# Designing a minibinder against a FixG C-terminal immunoglobulin-like domain

The target was a FixG C-terminal immunoglobulin-like domain-containing protein from unclassified Chloroflexota.

Target sequence: MDPFSTEGSAGSWTVRWRITNESDRPIRLLAAQHPHSQFRTPETEIDREIAPGATADVALPVRFSESPGVVVENPFLILRFRENGDWRVLARVRVTAGKNGEPRAGDSVVQTMQKVGAAD

Starting binder: SRKLKKVTIKLTVNVDGELKEYYIDKFKISEETGMTDEEIEELIEEFKEFALKNFDLDSKEMFELALVAFLLTKGYEFESTYDEEEGEAEVVLN

All structures and binding effects described here were predicted by computation, and none were measured.

## Strand 4 and the loop before helix 2

The first variant, S80T, came out far ahead of the starting binder in the prediction. On the binder's strand 4, serine had only grazed target Q114 and K115, whereas threonine rested against Q114. Its extra methyl group and preference for strands probably helped seat this edge of the binder. The variant became the template, the running best on which further swaps were made.

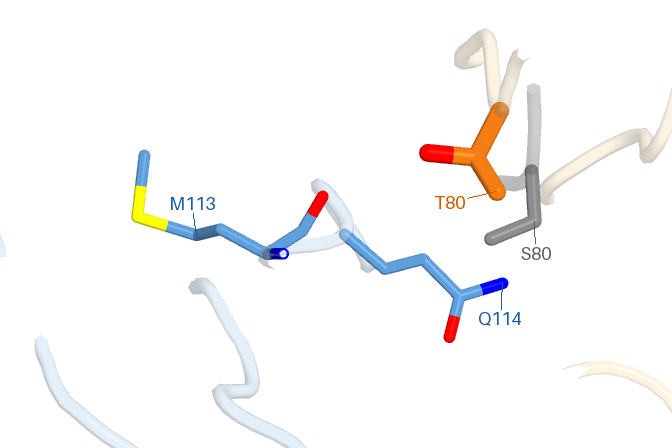
S80T beside target M113 and Q114, with the old side chain in gray, the new in orange and target residues in blue. Only one of the repeated predictions is pictured each time, with dashes for its possible hydrogen bonds; the text goes by what most predictions agree on, which may be fewer bonds.

D58K fell behind the template in the prediction and was dropped. This loop aspartate had formed a salt bridge with target R40, while lysine found no lasting partner. Placing a positive charge near the arginine likely turned attraction into repulsion.

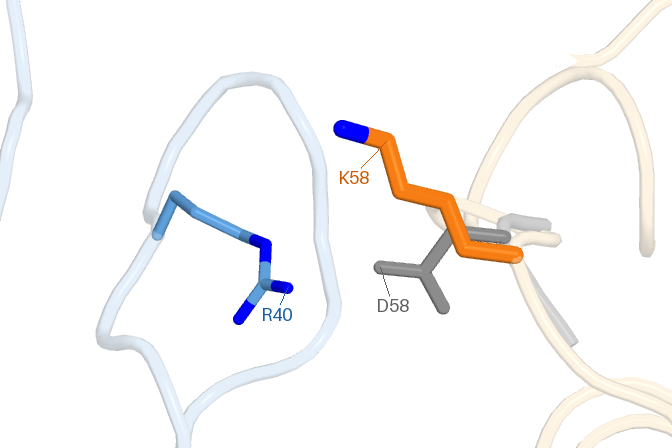
D58K and target R40.

With T80V/A89I, the prediction put the variant behind. Valine still lay against target Q114, but on strand 5 isoleucine lost the contact alanine had made with that residue. Binder F78 also left target T112. Either the missing threonine hydroxyl or the added bulk could have been responsible, and neither swap was kept.

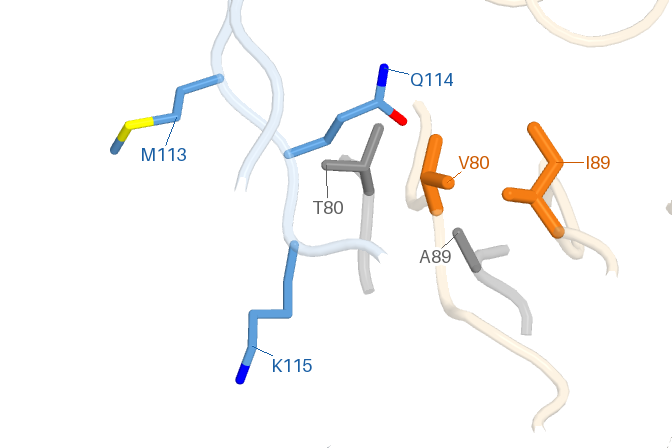
T80V/A89I alongside target M113, Q114 and K115.

## Helix 2 and its surroundings

T73N, on helix 2, came out far behind in the prediction. Threonine had leaned on target R92; asparagine hydrogen-bonded to it and touched target N74. Meanwhile, binder F55 lost its packing against target F76. The new bond apparently could not make up for losing threonine's compact, partly nonpolar shape, so the template stood.

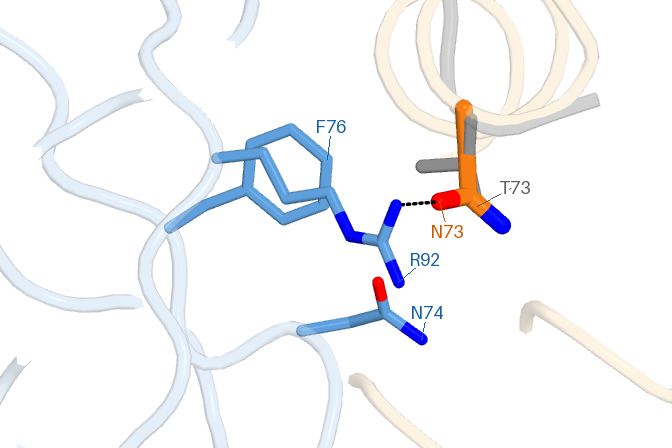
T73N among target N74, F76 and R92.

The prediction placed A66S/L72Q ahead, and both swaps entered the template. Binder position 66 had no stable contact before or after. L72 had lain against target V110, Q111 and T112, whereas glutamine packed against target F76, V110 and T112 and hydrogen-bonded to T112 and the backbone of L90. An amide able to satisfy polar groups within a partly nonpolar patch was the likelier source of the gain, though it was not tested alone. Binder T80 also gained a hydrogen bond to target Q114.

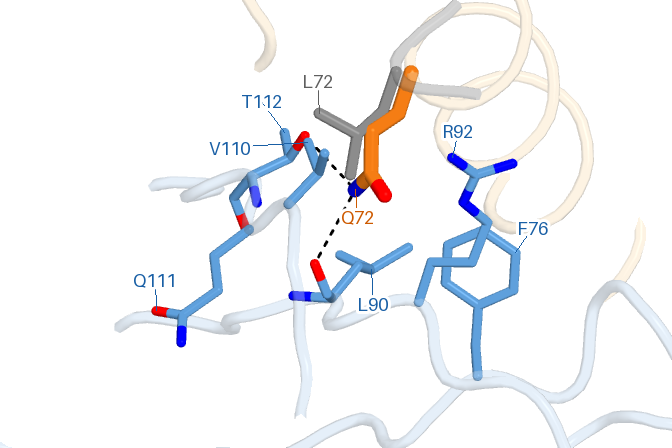
L72Q surrounded by target F76, L90, V110 and T112.

L65F/A69S finished far behind the new template in the prediction. Binder L65 had rested on target R88 and L90; phenylalanine kept L90 but left R88 for target P35, F76 and I78. One helical turn along, serine gave up alanine's contact with target F76 and hydrogen-bonded to target R92. On helix 1, binder F50 lost target N74, and binder N54 lost target H36. The new contacts seemed to come at the expense of the wider fit.

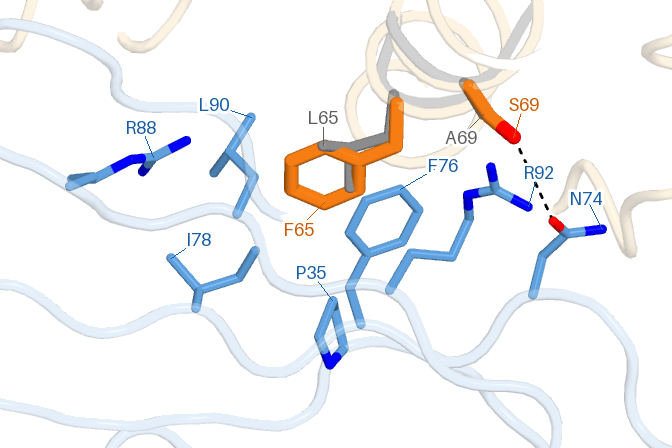
L65F/A69S near target P35, F76, I78, R88, L90 and R92, with the old binder overlaid on the new pose.

A69I/Q72S/T81L also landed far behind in the prediction. Isoleucine reached target P35 as well as F76, while binder F55 lost its hold on F76. Serine hydrogen-bonded to target Q111 but was presumably too short to keep glutamine's bonds to target L90 and T112. On strand 4, T81L removed only glancing contacts. Crowding at 69 and lost reach at 72 were both plausible causes.

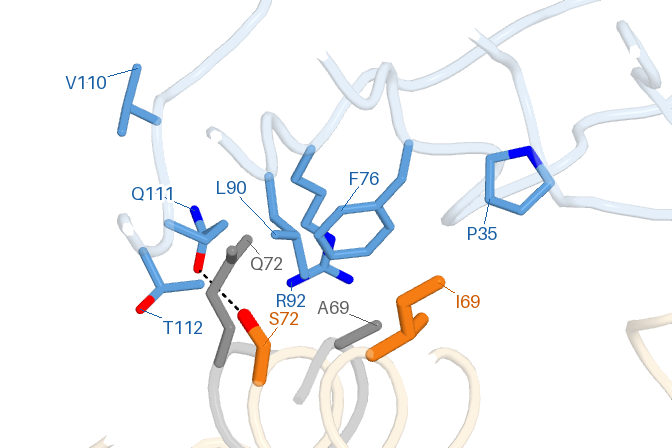
Q72S and A69I facing target P35, F76, L90, Q111 and T112.

L65F/T73E trailed far behind in the prediction. Phenylalanine again traded target R88 for P35, F76 and I78, while glutamate replaced threonine's packing against target R92 with a salt bridge. The binder shifted, and helix 1 lost contacts with target H36 and N74. Both variants containing L65F lost these contacts, hinting that the ring was too bulky, although each carried another swap.

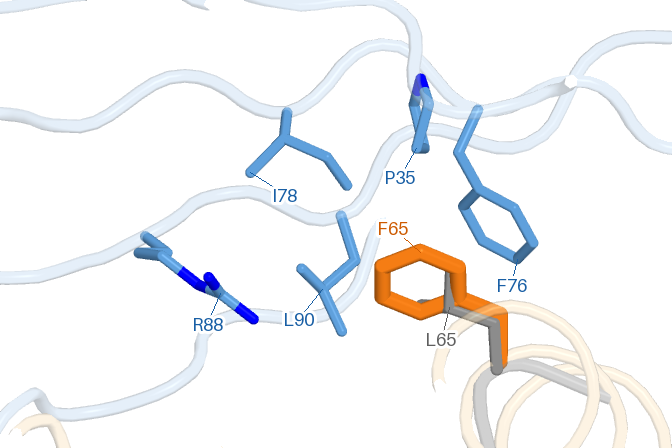
L65F with target P35, F76, I78, R88 and L90, the old binder superimposed on the new pose.

For Q72I/D83L, the predicted result was far behind the template. Isoleucine retained packing against target F76 and T112, but its hydrocarbon side chain could not make glutamine's hydrogen bonds. Binder D83, on strand 4, had merely brushed target G117, and leucine there made no lasting contact. This suggested that polar bonding at 72 mattered, without excluding a cost from D83L.

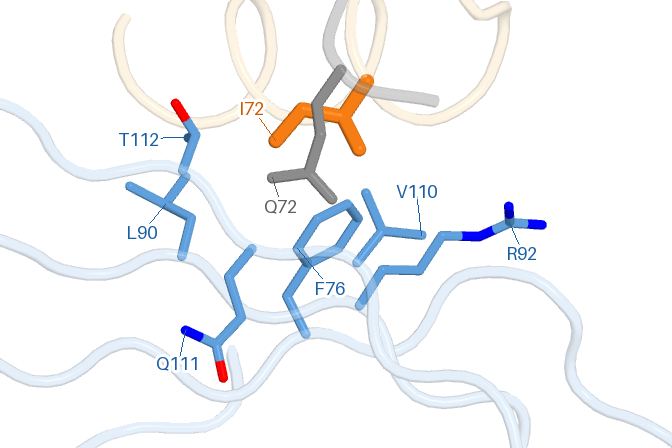
Q72I next to target F76, L90, V110 and T112.

E49K came out about level in the prediction and was not adopted. Neither side chain at this helix 1 position held a contact with the target, which probably explains why reversing the charge mattered so little.

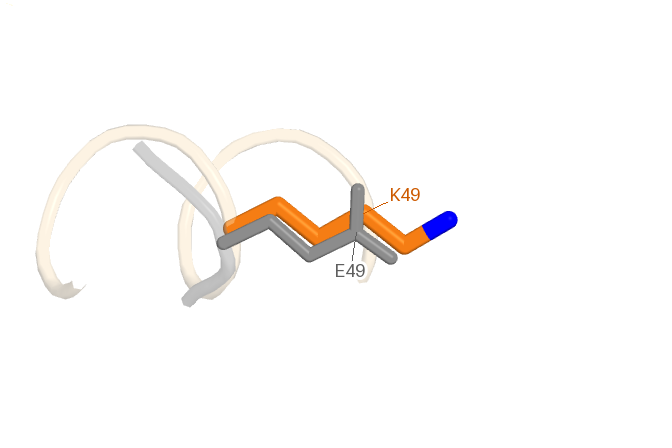
E49K, with no target residue near enough to draw.

A69S, now on its own, came out behind in the prediction. Serine lay against target R92 instead of F76, the binder shifted, and binder F50 and N54 lost their respective contacts with target N74 and H36. Even a small polar group seemed to suit this spot beside an aromatic ring less well than alanine's methyl, so A69 stayed.

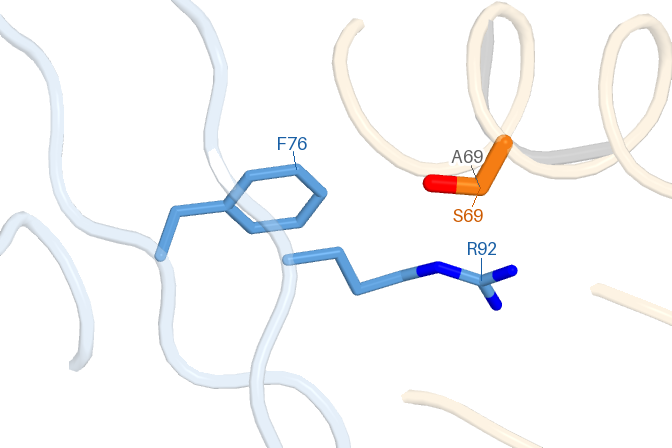
A69S near target F76 and R92, with the old binder laid over the new pose.

The prediction left Q72H/E84Q/A89Q far behind. Histidine still packed in the same patch, but exchanged glutamine's bonds to target L90 and T112 for a bond to the backbone of target V110. In a binder loop, E84Q kept contact with target V116 but gave up the salt bridge to target R80. Binder Q89 gained a hydrogen bond to target Q114, apparently too little to offset these losses, though the swaps could not be judged separately.

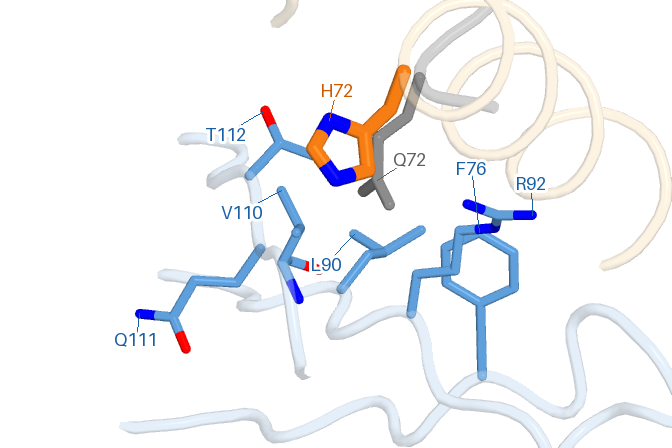
Q72H among target F76, L90, V110, Q111 and T112.

## The ends of helix 2 and the binder's loops

M62L/T73V/N94L moved ahead in the prediction and became the template. Valine kept threonine's contact with target R92 and added target F76, plausibly because it offers the same branched shape with a methyl in place of the hydroxyl. Earlier in helix 2, M62 had rested on target P35, while leucine only skimmed target Q33, P35 and R40. The binder's terminal position 94 had no stable contact either way. T73V was the most suggestive change, but no variant isolated it.

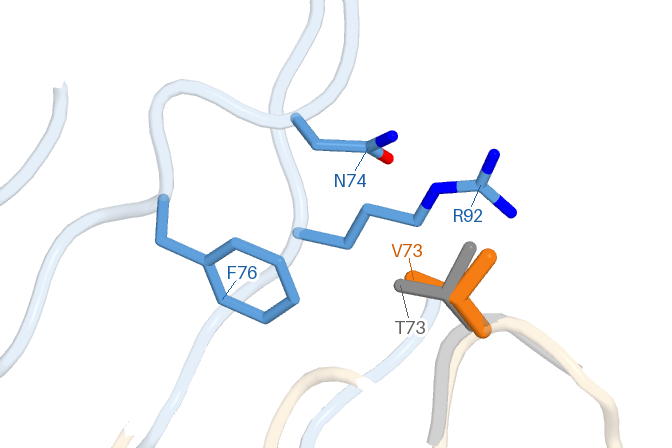
T73V beside target N74, F76 and R92.

T36S/L52E ran roughly even with the template in the prediction and was not carried forward. These binder positions, in a loop and on helix 1, made no lasting contact with the target before or after.

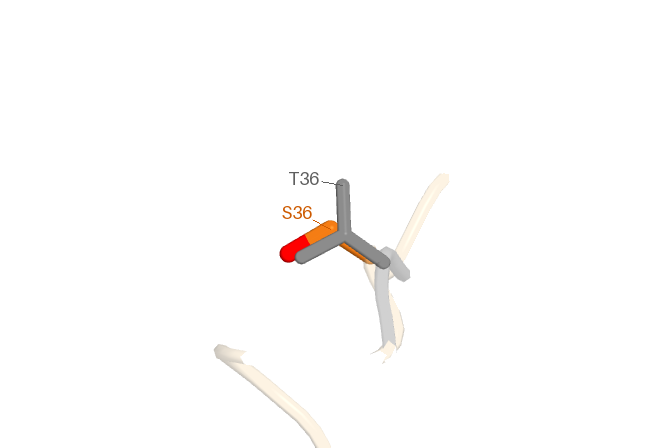
T36S, with no target residue within drawing distance.

L62Y/T80V/E84D fell far behind in the prediction. Tyrosine hydrogen-bonded to target Q33 and R40 and lay against P35, but binder E61 and L65 lost target R88 and L90, respectively. Valine could not keep threonine's hydrogen bond to target Q114. Aspartate at 84 lost the salt bridge to target R80 despite keeping its charge, probably because it was too short. Any of these losses could have outweighed the new contacts.

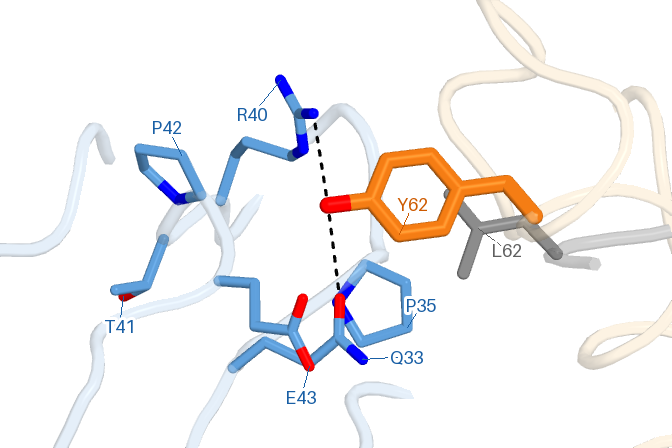
L62Y facing target Q33, P35 and R40.

With E61Q/A69I, the variant came out far behind in the prediction. On helix 2, neutral glutamine lost both the salt bridge and the packing that E61 had made with target R88. Isoleucine still touched target F76, but binder D56 lost its backbone hydrogen bond to target P35. The missing charge, extra bulk at 69, or both may have been responsible.

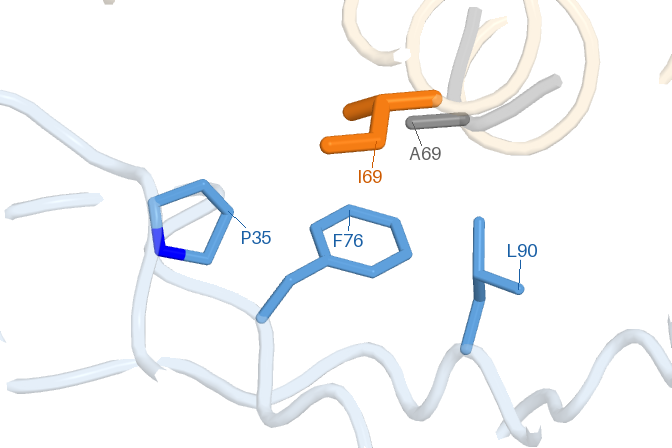
A69I next to target P35, F76 and L90.

L62Q ended far behind in the prediction, leaving the template unchanged. Glutamine replaced leucine's light contacts with a hydrogen bond to target Q33. However, binder D56 lost its backbone bond to target P35 and its packing against R40, and binder E61 no longer lay against target R88. As with tyrosine, a new polar bond from position 62 seemed to unsettle its neighbours.

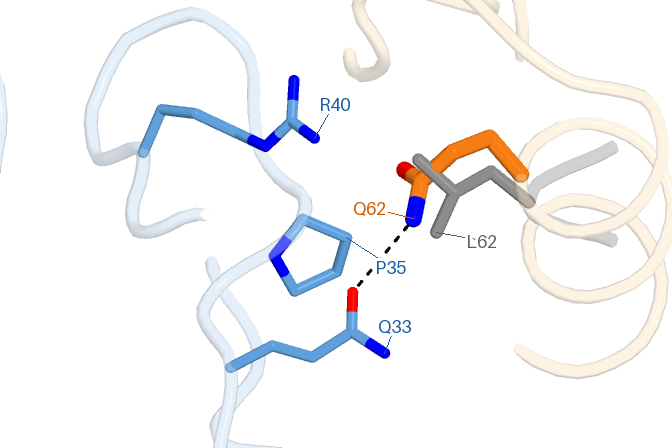
L62Q alongside target Q33, P35 and R40.

## The interface as a whole

The best design overall carried M62L/A66S/L72Q/T73V/S80T/N94L. It came out far ahead of the starting binder in the prediction, with a confidently modelled interface.

Final binder: SRKLKKVTIKLTVNVDGELKEYYIDKFKISEETGMTDEEIEELIEEFKEFALKNFDLDSKELFELSLVAFLQVKGYEFETTYDEEEGEAEVVLL

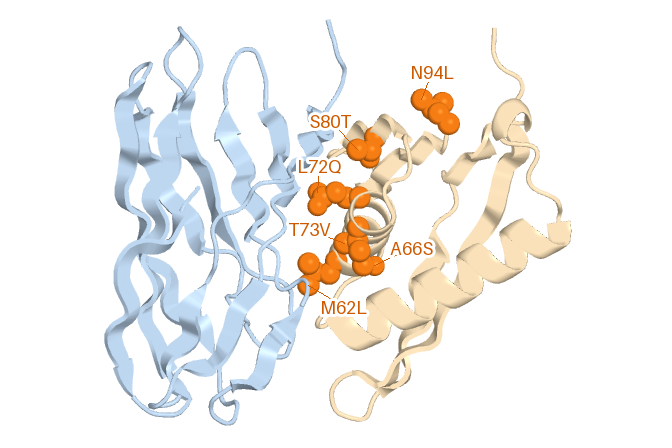
The final complex, with the target in pale blue, the binder in pale orange and side chains that differ from the start as orange spheres.

Against this target, the predictions favored a helix presenting modest nonpolar side chains: binder L65 and V68 against target L90, and A69 and V73 against target F76. They favored glutamine at binder position 72, able to bond to target T112 and the L90 backbone. Alongside it, strand 4 placed binder T80 against target Q114 and paired the backbone of binder Y82 with target K115 and G117. Binder F50, N54 and F55 met target N74, H36 and P35, respectively.

Around that core, the predictions favored acidic side chains long enough to reach the target's arginines: binder D56 and D58 for R40, E61 for R88, and E84 for R80. They disfavored variants that removed those salt bridges, added bulk at binder 65 or 69, or introduced new polar side chains at 62, 69 or 73, although several of these swaps were seen only in combination. A new hydrogen bond was often not enough when the surrounding fit was disturbed.